# Tuning a minibinder against a Bacteroidales PIN toxin

The target, Toxin PIN from Bacteroidales: MRYLIDTNILLFYASDDFDSLTSDVLQILDDYENRIYVSSESVKEAIHLFQNNRIKTKKWKSARDIFSFIENDWGITIDYIQKEHLYTFAGLETVSGHNDPADRLIIAQAITEKMPLISSDHKFELYREYHLDFIYNKR

The starting binder, 63 residues long: MSPEEERQDRKRMLRRSIMRLNSRIEHAMRKAAKAGGGEREALERHIAELRRRVATVERALAQ

In silico complex, binder last:
């Protein structure tokens, strides 16, 4: 089974903050039969947060270490934004109560690829009517 | 993806799963070391379950 995770899920797992992940989410992430993907938008956000000292982890000494940790240490595939994702994004209207462009693009990516999206942001529930398969990580 | 590429990809996923499960075990062990009573016992049972999952993945990797 393929799963897409957002920035916060990536950061919880990368910083060993397992208490911020529910048992159901941890079971998904630990199962070797599952393929875990993270959007290139989430990687960009993680780099930005790290460079602005909003993330402190002993695992990353520079922003470029993020790539090695995602792909080599954690076995997460970076899913790069493609034209078909942007086409879906163009069709997502601004949903009442949610307007973050980066989040909407990650959501569009999940919808396009028919991947369940794991996130701690309860506002992603608003996108189920656009056929988002949403797995809520209630912190 | 070719059959050989699929086999190598499966081996990578198995190795990554072992690594992730071991990180969870280490975390649970640190929590158990600070816990007492029923919480410690629950954490020790959880650690045992995680170790069984590691053994299962190790057997799959050996095939």
């Amino acid at each position: 089974m393929r799963y897409l995770i957002d920035t916060n899920i990536l950061l919880f797992y990368a910083s060993d903050d397992f208490d911020s992940l529910t048992s159901d989410v941890l079971q998904i992430l630990d199962d070797y039969e599952n393929r875990i993907y993270v959007s290139s938008e989430s990687v960009k956000e993680a780099i930005h947060l790290f460079q602005n000292n909003r993330i402190k982890t002993k695992k990353w000494k520079s922003a470029r270490d993020i790539f090695s940790f995602i792909e080599n240490d954690w076995g997460i595939t970076i899913d790069y934004i493609q034209k078909e994702h942007l086409y879906t994004f163009a069709g997502l209207e601004t949903v009442s109560g949610h307007n973050d462009p980066a989040d909407r693009l990650i959501i569009a990516q999940a919808i396009t690829e028919k991947m369940p999206l794991i996130s701690s942001d309860h506002k992603f529930e608003l996108y189920r009517e656009y056929h988002l398969d949403f797995i809520y990580n209630k912190r | 993806m070719s059959p050989e590429e699929e086999r190598q990809d499966r081996k990578r996923m198995l190795r990554r799963s072992i690594m992730r499960l071991n990180s969870r075990i280490e975390h649970a062990m640190r929590k158990a070391a600070k816990a007492g009573g029923g919480e410690r016992e629950a954490l020790e049972r959880h650690i045992a379950e995680l170790r069984r999952r590691v053994a299962t993945v190790e057997r799959a990797l050996a095939q």

The site is mostly helical and mixes aromatic target residues (Tyr13, Phe18, Tyr32, Trp74) with charged ones (Asp19, Asp30, Arg35). The binder lays its first helix across this surface, while Val57 on its second helix meets target Tyr32.

All structures and binding effects here are computed estimates, untested by experiment. Each variant is built on the running best, initially the starting binder.

## 1. M1Y and R24M

Problem: How do M1Y and R24M affect complex formation?

Solution: It is predicted to be disfavoured. Binder Met1 has no steady contact, whereas Arg24 rests against target Phe18 and Leu26 and forms a salt bridge with Asp30. Losing that charge is the likelier cause, though the variant has no reliable pose to inspect.

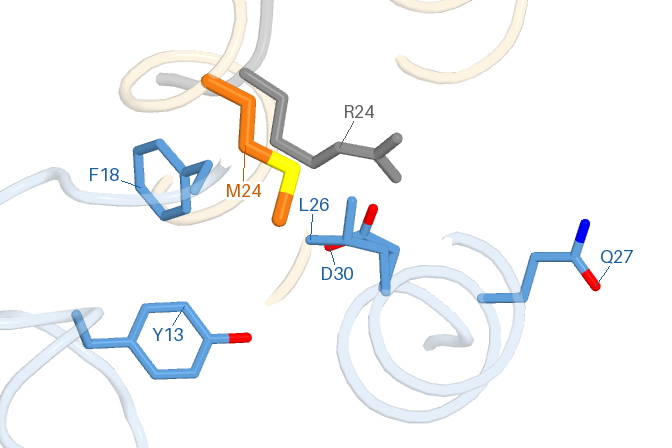
R24M, with the old side chain gray, the new one orange, and target residues including Phe18, Leu26 and Asp30 blue. Here and below, any dashes link polar atoms that lie close in one sampled model; the discussion ignores those that don't recur across predictions.

## 2. L14Q

Problem: Does L14Q loosen the binder's hold?

Solution: No, the predicted hold is firmer, and this becomes the running best. Both side chains lie against target Tyr32, so the contacts don't explain the gain. Perhaps a neutral, polar amide suits this spot better than a hydrocarbon.

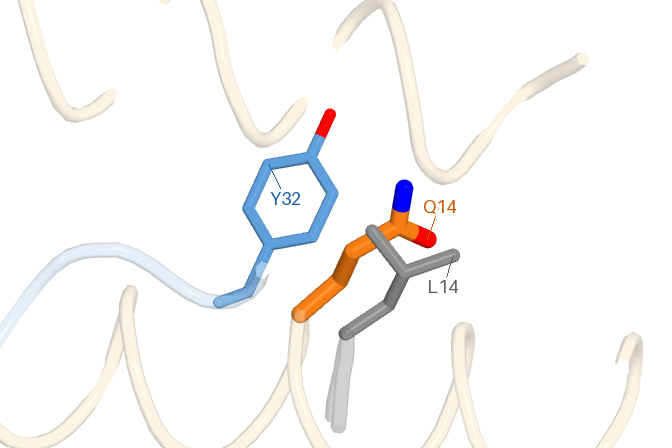
L14Q beside target Tyr32.

## 3. Q14F and L21H

Problem: Would the Q14F, L21H variant outcompete the running best?

Solution: No, it is expected to lose heavily. Binder Gln14 and Leu21 touch target Tyr32 and Asp30 respectively, but with rings at both positions the binder cannot be placed confidently. Either mutation could be responsible.

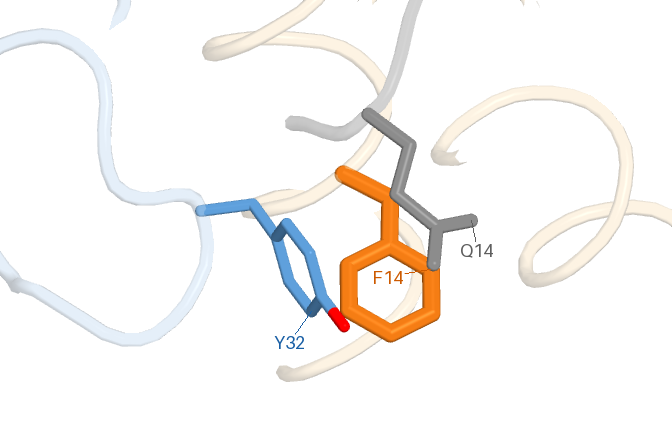
Q14F beside target Tyr32.

## 4. R20K and L21I

Problem: What do R20K and L21I do to complex formation?

Solution: It is predicted to be favoured, and both carry forward. Like the arginine, binder Lys20 contacts target Tyr13 and Trp74 and hydrogen-bonds to the backbones of Leu29 and Trp74. It also touches target Asp30, whose charge may complement it. Binder Ile21 keeps leucine's contact with that aspartate. Neither mutation can be credited alone.

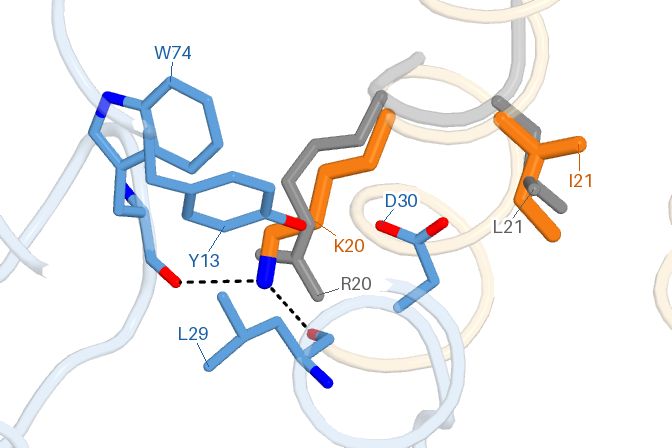
R20K and L21I among target Tyr13, Leu29, Asp30 and Trp74.

## 5. M13Y and S23A

Problem: Do M13Y and S23A weaken the hold?

Solution: No, the modelled hold tightens, and both join the running best. Binder Tyr13 keeps methionine's contact with target Tyr32 and adds Arg35, which loses its salt bridge to binder Asp9. Binder Ala23, like serine, meets target Phe18. A ring beside arginine, a methyl against phenylalanine, or both may help.

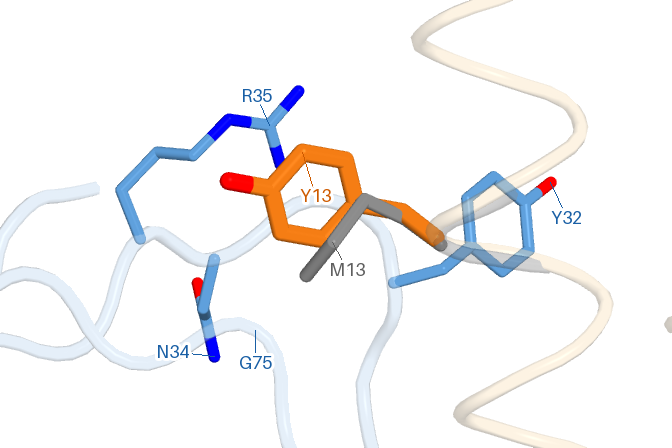
M13Y near target Tyr32, Asn34, Arg35 and Gly75.

## 6. Y13W and R24L

Problem: Would a variant with Y13W and R24L beat the running best?

Solution: No, it is predicted to fall far behind. Binder Trp13 adds contact with target Gly75, and binder Asp9 regains its salt bridge. Binder Leu24 still meets target Phe18 and Leu26 but cannot pair with Asp30, suggesting that packing does not replace charge here.

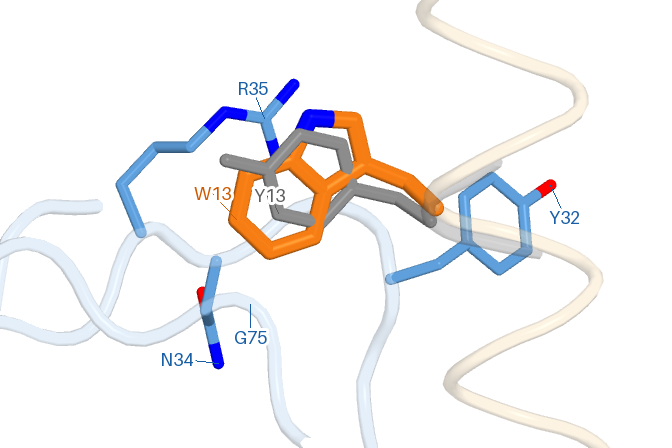
Y13W near target Tyr32, Arg35 and Gly75.

## 7. Q14L and R24M

Problem: How does complex formation respond to Q14L and R24M?

Solution: It is predicted to be strongly disfavoured, and no dependable pose emerges. The variant reverses the glutamine substitution beside target Tyr32 and removes the charge facing target Asp30. Both probably contribute.

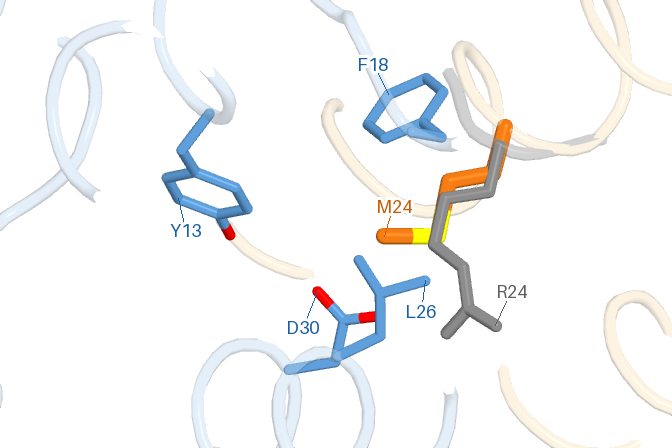
R24M near target Tyr13, Phe18, Leu26 and Asp30.

## 8. Q14V and K20M

Problem: Do Q14V and K20M reduce the binder's grip?

Solution: Yes, the predicted grip drops sharply. Binder Val14 still touches target Tyr32. Binder Met20 settles against target Tyr13, Phe18 and Leu29, without lysine's hydrogen bonds to the target backbone. Methionine's side chain cannot donate these, a plausible cost, though valine may share the blame.

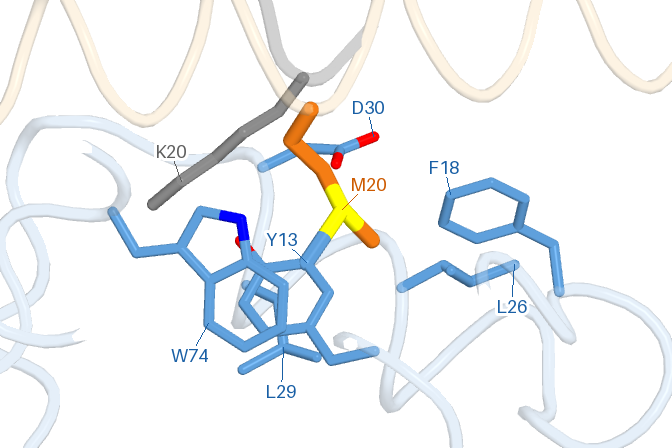
K20M among target Tyr13, Phe18, Leu29 and Trp74.

## 9. I21R

Problem: Would I21R outcompete the running best?

Solution: No, it is expected to lose by a wide margin. Arginine touches target Asp30, as isoleucine does, but forms no salt bridge. Meanwhile, binder Lys20 switches a backbone hydrogen bond from target Leu29 to target Tyr13, and binder Arg16 switches from target Asn72 to Leu29. Another long, positive side chain may unsettle its neighbours.

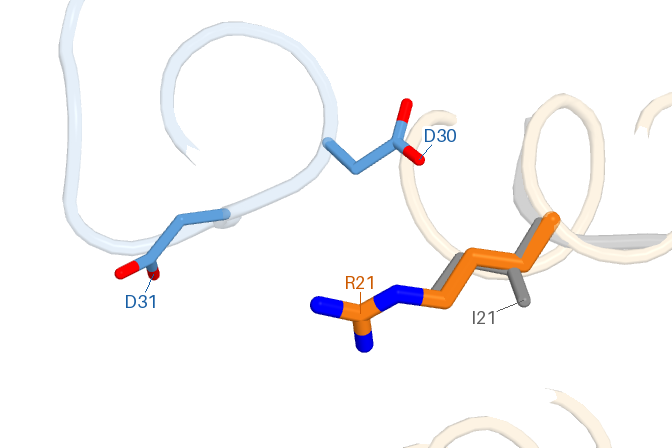
I21R beside target Asp30 and Asp31.

## 10. Y13N and K20E

Problem: What happens to complex formation with Y13N and K20E?

Solution: It is predicted to be strongly disfavoured, with no trustworthy pose. Asparagine removes the ring that meets target Tyr32 and Arg35. Glutamate cannot donate lysine's hydrogen bonds and would probably repel target Asp30.

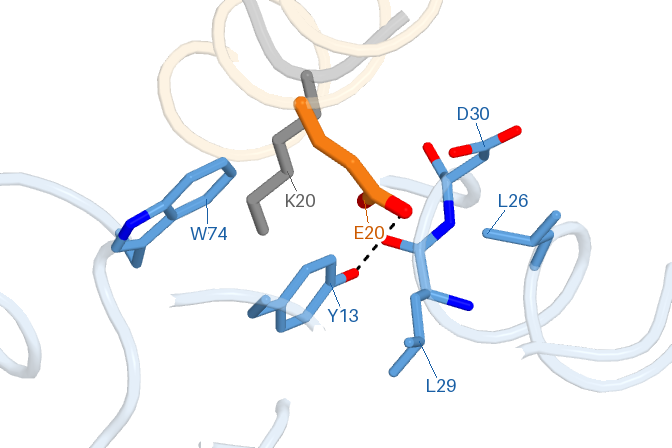
K20E among target Tyr13, Leu29, Asp30 and Trp74.

## 11. H27R

Problem: Does H27R loosen the hold?

Solution: Yes, the computed hold is reduced. Arginine keeps histidine's contact with target Phe18 and replaces its hydrogen bond to Asp19 with a salt bridge, so the contacts offer no clear explanation. Binder Lys31 already pairs with that aspartate, perhaps leaving little for another charge to add.

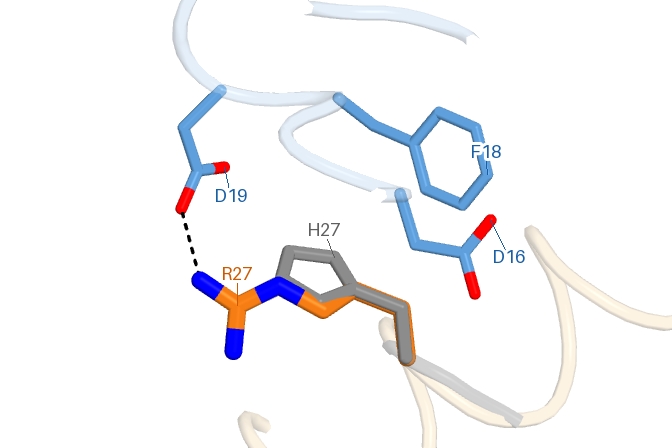
H27R near target Asp16, Phe18 and Asp19.

## 12. A23I and R24A

Problem: Would the A23I, R24A variant displace the running best?

Solution: No, it is predicted to fare far worse, and its placement is uncertain. Alanine at binder position 24 cannot form the bridge to target Asp30, while branched isoleucine at 23 may crowd target Phe18.

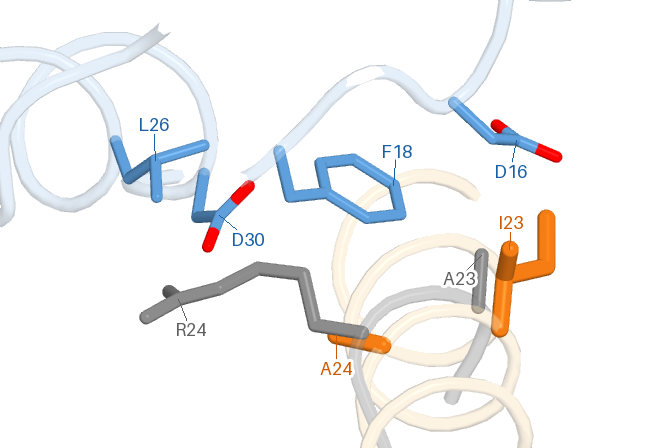
R24A and A23I laid onto the earlier design's pose, near target Phe18, Leu26 and Asp30.

## 13. R10E and I21M

Problem: How do R10E and I21M affect complex formation?

Solution: It is predicted to be strongly disfavoured. Binder Glu10 rests on target Tyr32, which arginine only grazes, and binder Met21 still meets target Asp30. However, binder Lys20 loses its hydrogen bonds to the target backbone and its Asp30 contact, so the damage may be indirect.

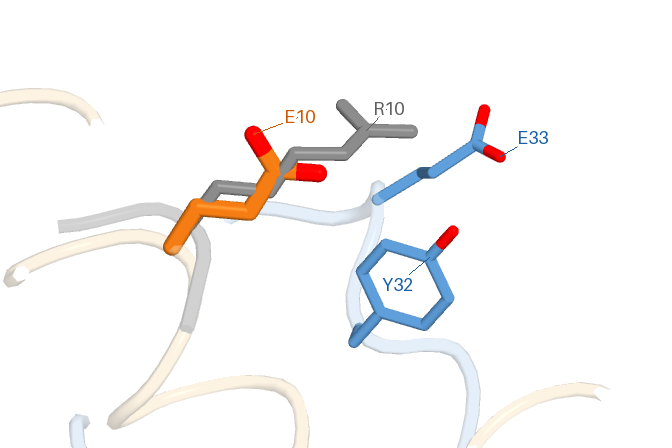
R10E near target Tyr32 and Glu33.

## 14. Q14D and K20L

Problem: Do Q14D and K20L weaken the grip?

Solution: Yes, the expected grip is much weaker, and the binder finds no convincing pose. Leucine lacks the amine that bonds to target Leu29 and Trp74. Aspartate puts negative charge beside target Tyr32, on an already acidic surface. Either could hurt.

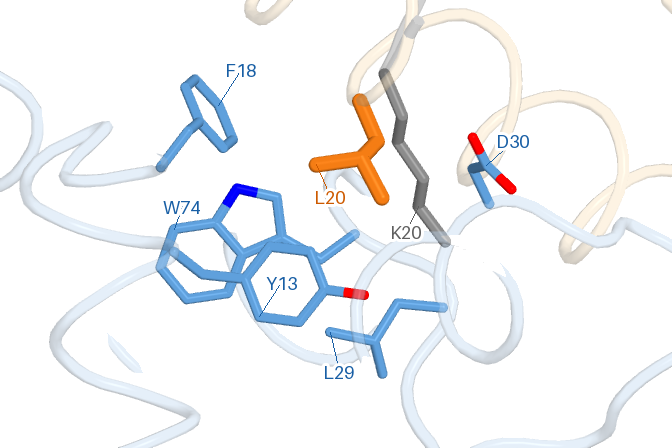
K20L among target Tyr13, Leu29, Asp30 and Trp74.

## 15. R16L and I21L

Problem: Would a variant with R16L and I21L beat the running best?

Solution: Plausibly not; they are predicted to be evenly matched, and the running best stays. Binder Leu16 keeps contact with target Trp74 but loses Gly75 and the hydrogen bond to Asn72's backbone. Binder Leu21 still touches target Asp30. New links may compensate: binder Asp9 pairs with target Arg35, and binder Arg12 bonds to target Glu71's backbone.

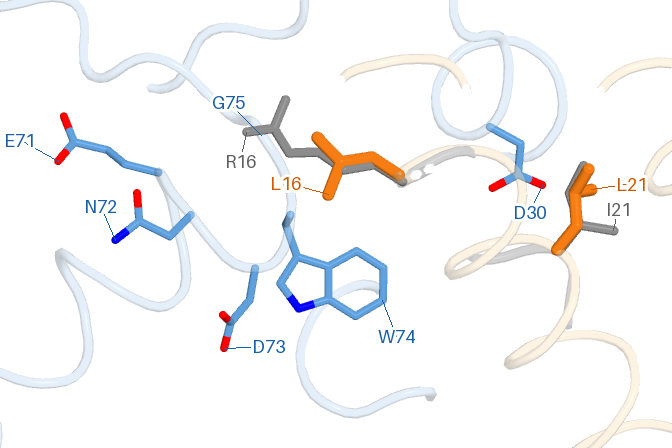
R16L and I21L near target Asp30, Asn72, Trp74 and Gly75.

## 16. R10K and Q14A

Problem: What do R10K and Q14A do to complex formation?

Solution: It is predicted to be strongly disfavoured, even though binder Lys10 gains a salt bridge with target Glu33. Binder Ala14 still touches target Tyr32. Its smaller surface may matter, but the contacts leave the drop unexplained.

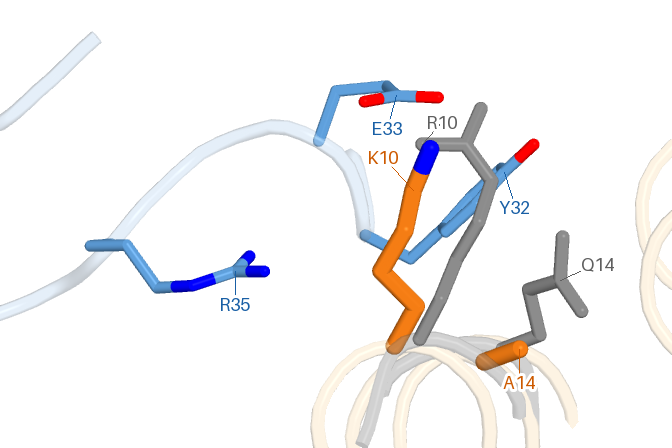
R10K and Q14A near target Tyr32, Glu33 and Arg35.

## 17. Q14F and R53H

Problem: Do Q14F and R53H reduce the hold?

Solution: Yes, the modelled hold is greatly reduced. Binder Phe14 stays against target Tyr32, while His53, on the binder's second helix, loses arginine's glancing contact with target Gln27 and Asp30. Binder Arg16 changes partners and Lys20 loses its bond to target Leu29, hinting that the helix shifts.

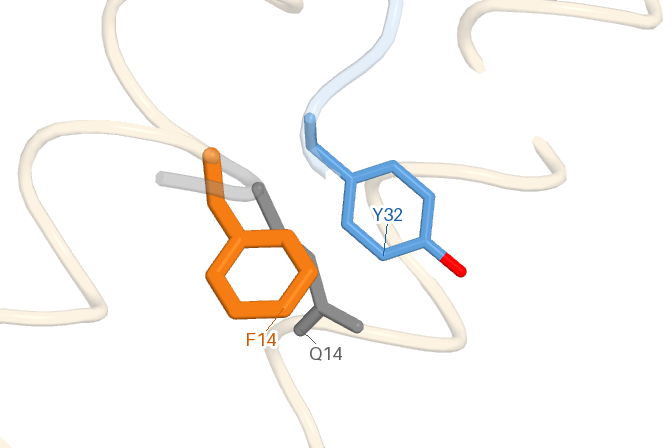
Q14F next to target Tyr32.

## What this target wants

The best design carries M13Y, L14Q, R20K, L21I and S23A, and is predicted to bind far better than the start: MSPEEERQDRKRYQRRSIMKINARIEHAMRKAAKAGGGEREALERHIAELRRRVATVERALAQ

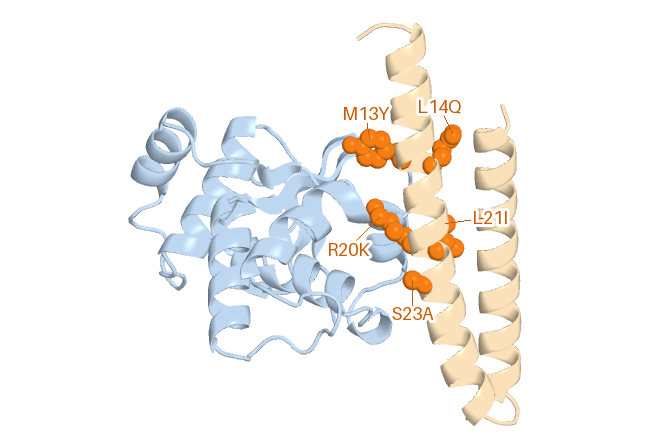
The final complex, with the target pale blue, the binder pale orange and side chains that differ from the start as orange spheres.

The predictions favour a helix with precisely placed positive charges. Binder Lys20 donates hydrogen bonds to the backbones of target Leu29 and Trp74, and binder Arg24 pairs with target Asp30. Every variant removing either charge fares worse, though each also carries another mutation.

Around target Tyr32, the favoured binder residues are aromatic Tyr13 and neutral, polar Gln14, supported by the unvaried Ser17 and Val57. Against target Phe18, they are small Ala23 and His27, which joins binder Lys31 at target Asp19. Binder position 21 suits isoleucine or leucine, and position 16 tolerates leucine, at least alongside I21L.

The predictions argue against hydrophobic or acidic residues at binder position 20, uncharged replacements at 24, and arginine at 21 or 27. An extra salt bridge is no guarantee of a better design, especially if it costs a hydrogen bond that is already well placed.